Side-chain swaps in a minibinder against a DUF1203 protein

The target is a bacterial DUF1203 domain-containing protein, and the sequence here may be just one domain of it. Its binding site centers on a strand with hydrophobic side chains, bordered by loops bearing polar and charged groups.

Target sequence: MTYQISGLKADAFTHLYGQNERYLKQHGVMRLKVENAPGYPDRISLRDIPAGETALLINHLYQPARTPYYGSHAIYLWEHCTQQGIYINALPPVMTHRLLSLRGFDVQDLLIQADVCEGKAADEMITHFFSHPTVRYIQVHNARQGCYSCRVDRCE

The starting design is a helical minibinder of 76 residues: SRRERLRELVDLLAETLIRNGAKDPKIRRQLTESFRAYADVFPEDAVEMVEIQMDSLRRRGVDVSELERMVAEVQQ

All structures and binding effects described here are predicted by computation, and none is measured in a laboratory.

At the start, binder Leu17, Ala22, Gln30 and Leu31 cover the target strand's Ile86 and Ile88. The binder's third helix lies along target Tyr87, hydrogen bonds to the nearby backbone and forms salt bridges with target Arg47. Each trial makes one or more swaps in the parent, meaning the best binder so far, and is judged against it.

Trial 1. Serine in place of Tyr38, in the second helix, is predicted to stabilize the complex. The tyrosine rests against target Arg47 and hydrogen bonds to the backbone of target Ser45, whereas serine only grazes target Gln83. Binder Gln53 also loses its hydrogen bond to the target's Ile88 backbone. These losses do not explain the gain, though the large ring may be awkward to accommodate. This variant becomes the parent.

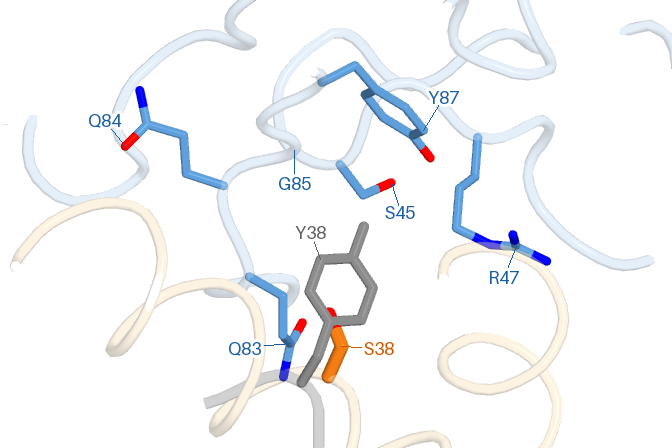
Serine in place of Tyr38 near target Ser45, Arg47 and Gln83, with the old side chain gray, the new one orange and target residues blue. Each close-up shows one of several predicted models, with close polar atoms joined by dashes; a bond that most other predictions lack is treated as absent in the text.

Trial 2. With isoleucine in place of Leu17 and tryptophan in place of both Gln30 and Ile52, predicted affinity falls sharply. In the parent, these positions touch target Ile88, Ile86, and Tyr87 with Pro93, respectively. The variant cannot be placed reliably on the target. The bulky tryptophans may crowd the strand, but no swap can be singled out.

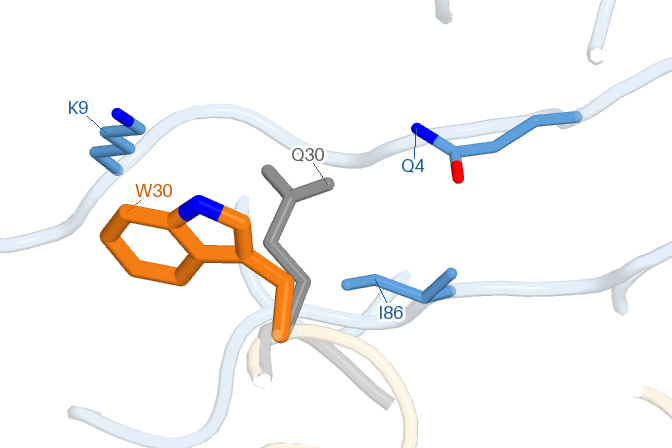
Tryptophan in place of Gln30, laid onto the parent's pose near target Gln4, Lys9 and Ile86.

Trial 3. Tyrosine in place of Ala37, arginine in place of Glu48 and histidine in place of Ser56 are predicted to be strongly deleterious. The original alanine meets target Gln83, the glutamate brushes target Pro93, and the serine hydrogen bonds to the backbone of target Asn89. The variant's position is too uncertain to show what replaces these contacts.

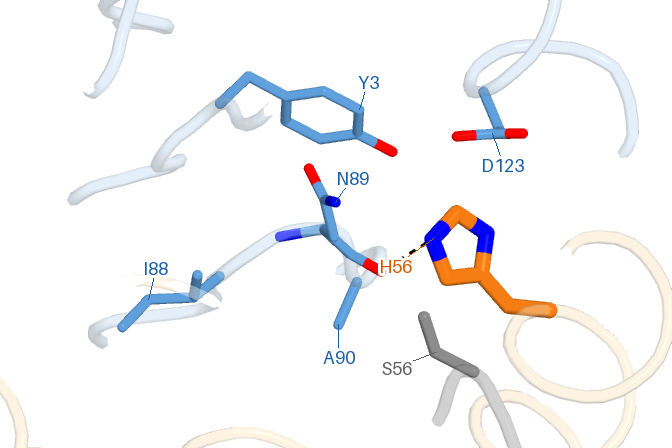
Histidine in place of Ser56, near target Ile88, Asn89 and Ala90.

Trial 4. A design with asparagine in place of Ala37, leucine in place of Met49 and tryptophan in place of Ser56 is predicted to bind far worse. The parent's residues contact target Gln83, Tyr87 and the Asn89 backbone, respectively, and no dependable arrangement emerges without them. Replacing binder Ser56 with a ring is a suspect shared with the previous trial.

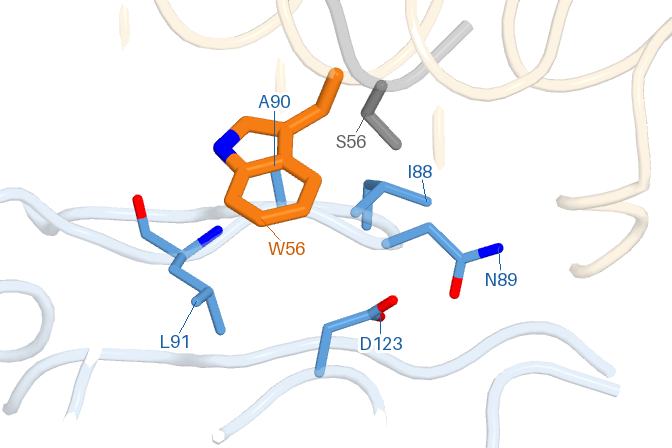
Tryptophan in place of Ser56, beside target Asn89, Ala90 and Leu91.

Trial 5. Given arginine in place of Glu8, glutamate in place of Lys26 and leucine in place of Gln30, predicted affinity decreases. Binder position 8 has no lasting target contact either way, and the new glutamate only skims target Lys9. Leucine keeps glutamine's contact with target Ile86, but binder Ser34 stops packing there. Losing the polar amide may matter, although that change is not isolated.

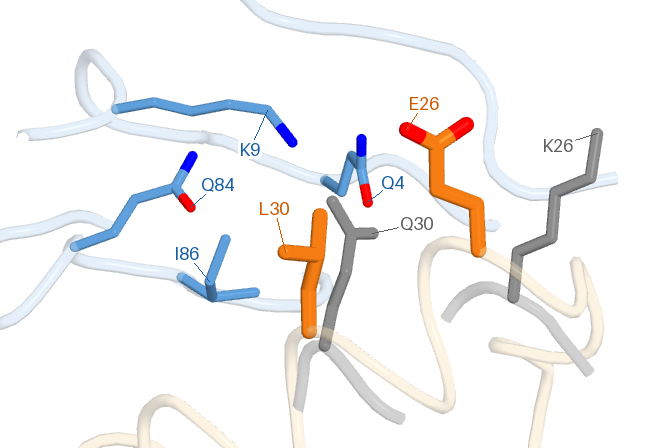
Leucine in place of Gln30 and glutamate in place of Lys26, with target Gln4, Lys9 and Ile86.

Trial 6. Asparagine in place of Gln53, in the third helix, is predicted to be neutral. The glutamine leans on target Tyr87, while the shorter amide hydrogen bonds to the backbone of target Ile86 and Ile88. Binder Met49 gains packing against target Gly85 and Ile86, but binder Phe42 leaves target Trp78. The gains and losses may cancel, and the parent is kept.

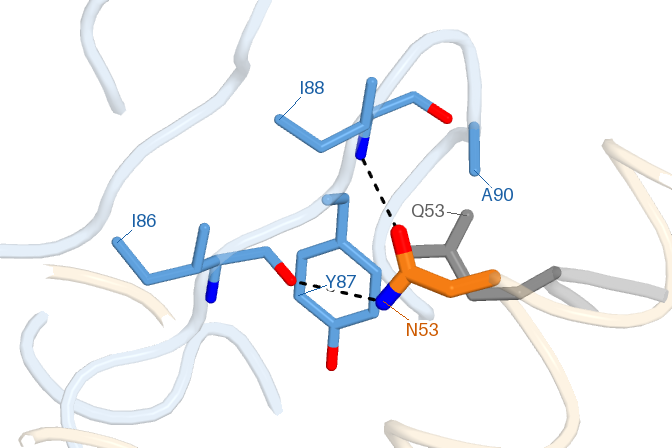
Asparagine in place of Gln53, alongside target Ile86, Tyr87 and Ile88.

Trial 7. Lysine in place of Asp24, serine in place of Gln30 and leucine in place of Phe35 are together predicted to destabilize the complex. Unlike the aspartate, the loop lysine engages the target, hydrogen bonding to its Arg154 backbone and lying against its Cys155 and Glu156. However, serine scarcely reaches target Ile86, and leucine loses phenylalanine's faint contact there. Thinner coverage of the strand may outweigh the new loop contacts.

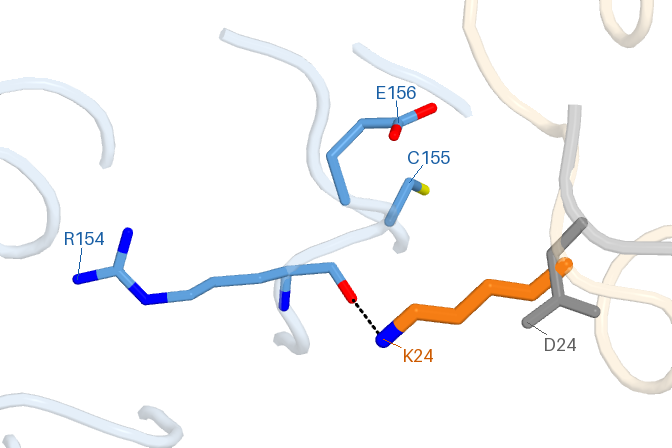
Lysine in place of Asp24, near target Arg154, Cys155 and Glu156.

Trial 8. This variant carries asparagine in place of Gly21, arginine in place of Leu31 and alanine in place of Asp45, and predicted affinity falls steeply. No credible binding geometry remains. The glycine only brushes the target, so the other swaps are likelier causes: one puts a charge where leucine covers target Ile86 and Ile88, and the other removes a salt bridge to target Arg47.

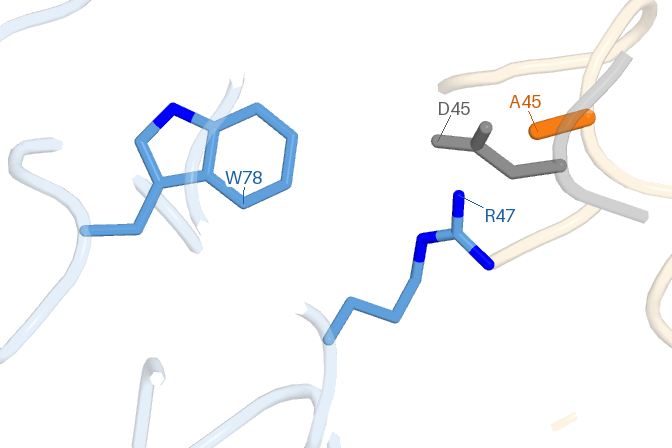
Alanine in place of Asp45, laid onto the parent's pose beside target Arg47 and Trp78.

Trial 9. Histidine in place of Ser34, in the second helix, is predicted to be highly deleterious. It keeps serine's hydrogen bond to the target's Gln84 backbone and its contact with target Ile86, adding packing against target Gln83 and Gln84. Hydrogen bonds appear elsewhere too, but binder Ala22, Leu31 and Phe42 lose their packing against target Ile88, Ile86 and Trp78, respectively. Accommodating the ring may cost more valuable hydrophobic contacts.

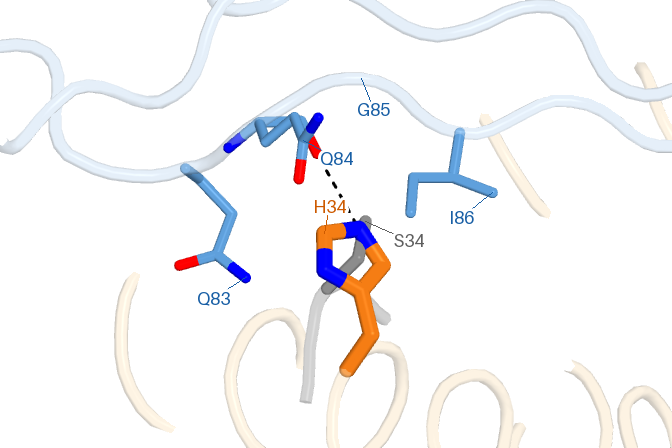
Histidine in place of Ser34, with target Gln83, Gln84 and Ile86.

Trial 10. With glutamine in place of Ser56, the design is predicted to bind much worse. Serine hydrogen bonds to the backbone of target Asn89, and this swap alone leaves the binder without a well-defined placement. Glutamine can also form hydrogen bonds, so the likely problem is its length where the third helix runs close to the target.

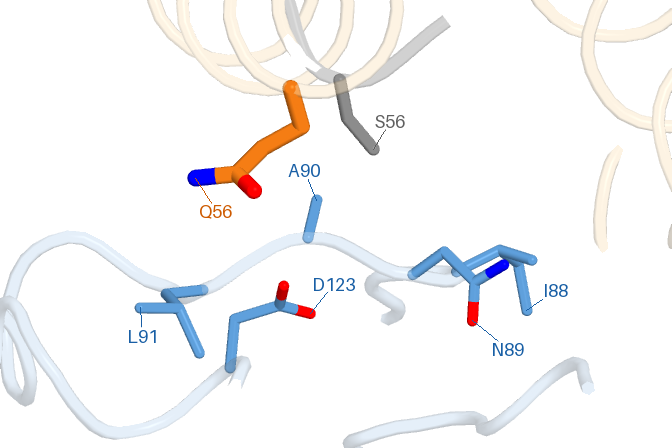
Glutamine in place of Ser56, near target Asn89, Ala90 and Asp123.

Trial 11. Threonine in place of Ser34, aspartate in place of Ile52 and leucine in place of Ser56 are predicted to destabilize the complex severely. Both serines hydrogen bond to target backbone in the parent, and the isoleucine sits against target Tyr87 and Pro93. The new contacts cannot be assigned, but leucine lacks a hydroxyl, and a carboxylate probably suits those rings poorly.

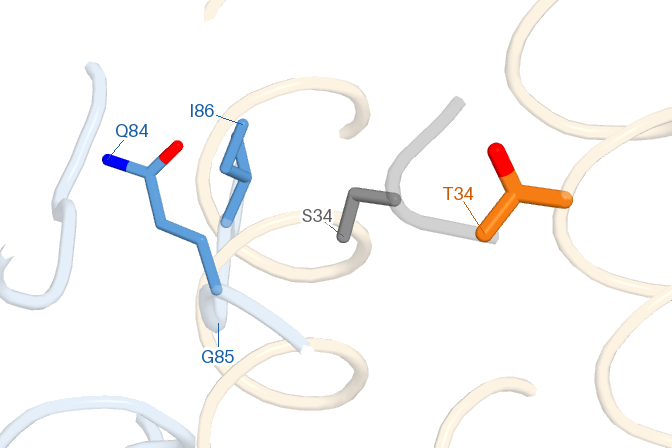
Threonine in place of Ser34, laid onto the parent's pose by target Gln84, Gly85 and Ile86.

Trial 12. Phenylalanine goes in place of Gln30, and predicted affinity decreases greatly. The ring still contacts target Ile86, but binder Ser34 loses its packing there and binder Phe42 parts from target Trp78. A more hydrophobic side chain need not help beside a hydrophobic partner, and this one may disturb how its neighbors sit.

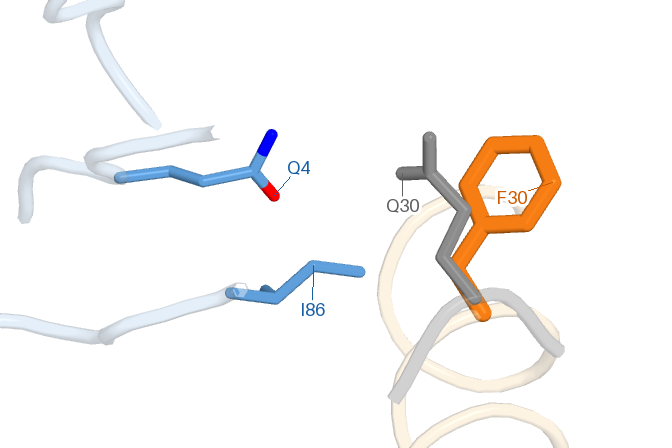
Phenylalanine in place of Gln30, beside target Gln4 and Ile86.

Trial 13. Tyrosine in place of Ala37, this time alone, is predicted to be strongly deleterious. Both side chains touch target Gln83. Binder Gln53 regains its hydrogen bond to the target's Ile88 backbone, while binder Ser34 loses contact with target Ile86. These modest changes do not explain so large an effect.

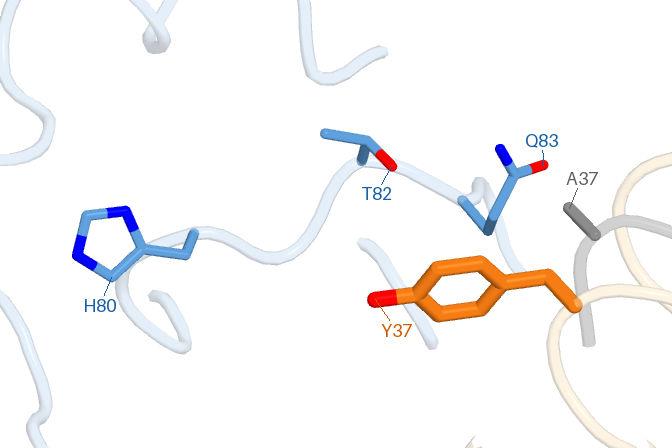
Tyrosine in place of Ala37, near target His80, Thr82 and Gln83.

Trial 14. With asparagine in place of Asp24, glutamate in place of Arg29 and asparagine in place of Gln53, predicted affinity rises. Binder Asn24 hydrogen bonds to target Gln4, where aspartate has no steady partner, and binder Asn53 again trades packing against target Tyr87 for bonds to the strand's backbone. Binder position 29 stays out of contact. In the binder's loop, Gly21 bonds through its backbone to target Thr2, and binder Lys23 pairs backbones with target Cys155 while resting on target Glu156. Some packing against target Ile88 and Cys155 is lost. Since the swap at 53 is neutral alone, the loop's new bonds plausibly contribute, but neither other swap is isolated. All three pass into the new parent.

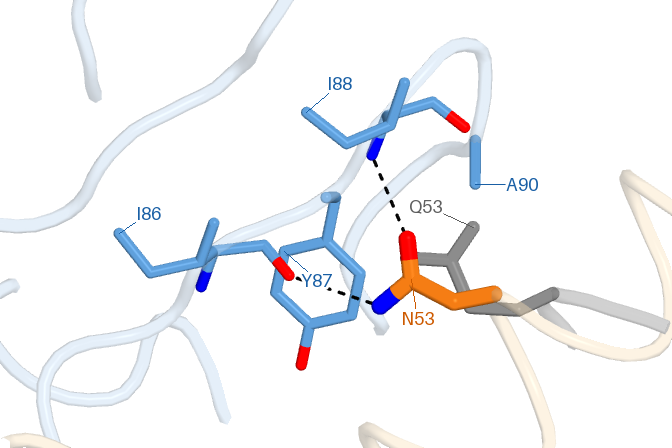
Asparagine in place of Gln53, with target Ile86, Tyr87, Ile88 and Ala90.

Trial 15. A variant with threonine in place of Ser34 and tyrosine in place of both Ile52 and Arg60 is predicted to bind far worse. In the parent, serine bonds to the target's Gln84 backbone, isoleucine meets target Tyr87 and Pro93, and arginine lies against target Asn89. Branching or ring bulk may spoil the fit, but the modelled complex is too uncertain to tell.

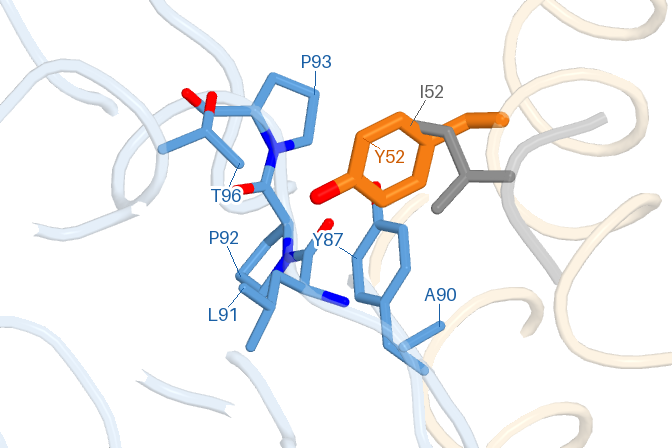
Tyrosine in place of Ile52, laid onto the parent's pose near target Tyr87, Ala90 and Pro93.

Trial 16. Leucine in place of Ser38 is predicted to destabilize the complex greatly. Serine makes only glancing contact with target Gln83, yet the leucine variant has no settled position. Size alone is an unlikely reason, because the starting design docks with tyrosine here. The position may prefer a hydroxyl to a branched, wholly nonpolar group.

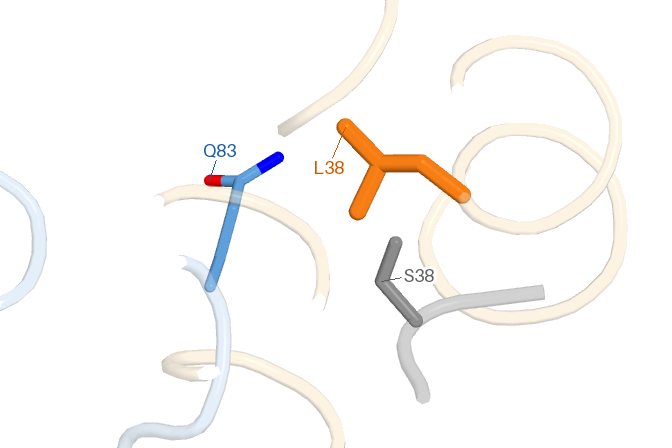
Leucine in place of Ser38, laid onto the parent's pose beside target Gln83.

Trial 17. Leucine goes in place of each of Lys23, Ile52 and Arg60, and predicted affinity falls a long way. The binder shifts. Its Leu23 touches target Cys155 without the former backbone bond, its Leu52 meets target Ala90 instead of Tyr87 and Pro93, and its Leu60 loses target Asn89. The loop finds other hydrogen bonds, but binder Leu17 leaves target Ile88 and binder Asn24 leaves target Gln4. The added hydrophobic groups apparently cannot compensate for the altered fit.

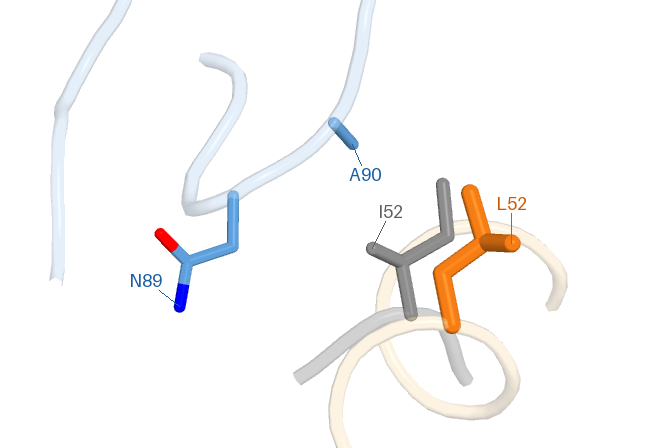
Leucine in place of Ile52 near target Asn89 and Ala90, with the parent laid onto the new pose.

Trial 18. Serine in place of Leu17, with tyrosine in place of both Leu31 and Phe35, is predicted to be very deleterious. The binder docks differently. Its Tyr31 extends from target Ile86 across Tyr87 and Ile88, and its Tyr35 exchanges a light touch on target Gln83 for target Tyr87. Serine retains little of leucine's packing against target Ile88. The rings may gain their contacts at the expense of the original fit.

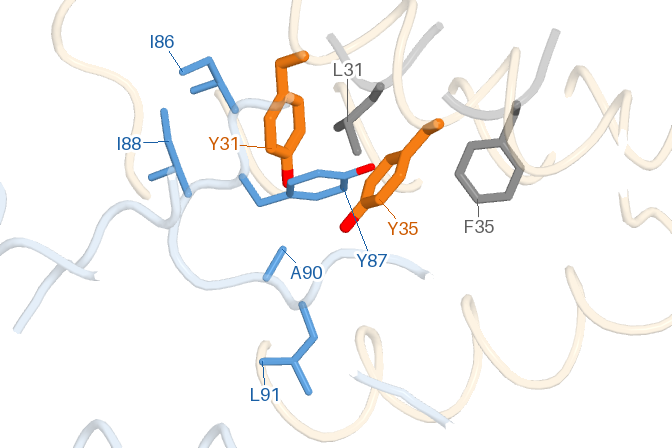
Tyrosine in place of Leu31 and Phe35 near target Ile86, Tyr87 and Ile88, with the parent laid onto the new pose.

Trial 19. With leucine in place of Ser34, threonine in place of Asp45 and leucine in place of Arg60, predicted affinity decreases. Binder Leu34 touches target Ile86 but gives up the bond to target Gln84. Threonine contacts target Ser45, Arg47 and Trp78 without aspartate's salt bridge, and binder Leu60 hardly reaches target Asn89. Hydrogen bonds to target Thr2 and Gln4 also disappear. New packing, including binder Phe42 against target His80 and Cys81, seems not to repay the polar losses.

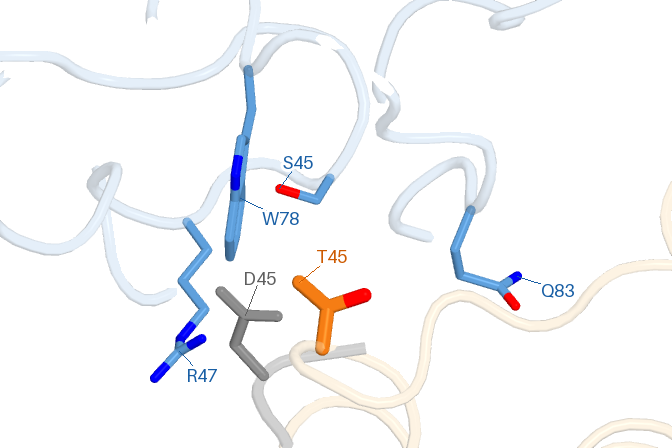
Threonine in place of Asp45 near target Ser45, Arg47 and Trp78, with the parent laid onto the new pose.

The best design overall comes from trial 14: SRRERLRELVDLLAETLIRNGAKNPKIREQLTESFRASADVFPEDAVEMVEINMDSLRRRGVDVSELERMVAEVQQ

It carries serine in place of Tyr38, asparagine in place of Asp24, glutamate in place of Arg29 and asparagine in place of Gln53. It is predicted to bind far better than the starting design, and its interface is modelled with confidence.

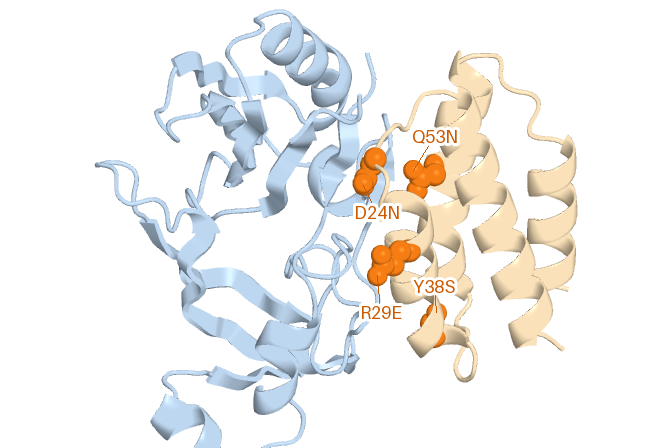
The whole final complex, with the target pale blue, the binder pale orange and the side chains that differ from the start as orange spheres.

The predictions favor a binder that covers the target strand with medium-sized hydrophobic side chains. Binder Leu17 and Ile27 meet target Ile88, binder Leu31 and Met49 meet target Ile86, and binder Ile52 spans target Tyr87 and Pro93. Around them, short polar side chains hydrogen bond to the target's backbone: binder Ser34 at target Gln84, binder Asn53 at target Ile86 and Ile88, and binder Ser56 at target Asn89. Glutamine serves about as well at binder position 53 in the direct comparison.

At the edges, the favored design offers acidic Asp45 and Glu48 to target Arg47, the amides of its Asn24 and Gln30 to target Gln4, and loop backbone to target Thr2 and Cys155. Support for most of these, and for the hydrophobic positions, comes from modelled contacts and combined swaps.

The single swaps show most clearly what to avoid: an aromatic ring at binder position 30, 34 or 37, leucine at 38, or a longer side chain at 56. The predictions favor keeping the binder's Gln30 polar and its Ser34, Ala37, Ser38 and Ser56 small, even where a larger residue offers extra contact.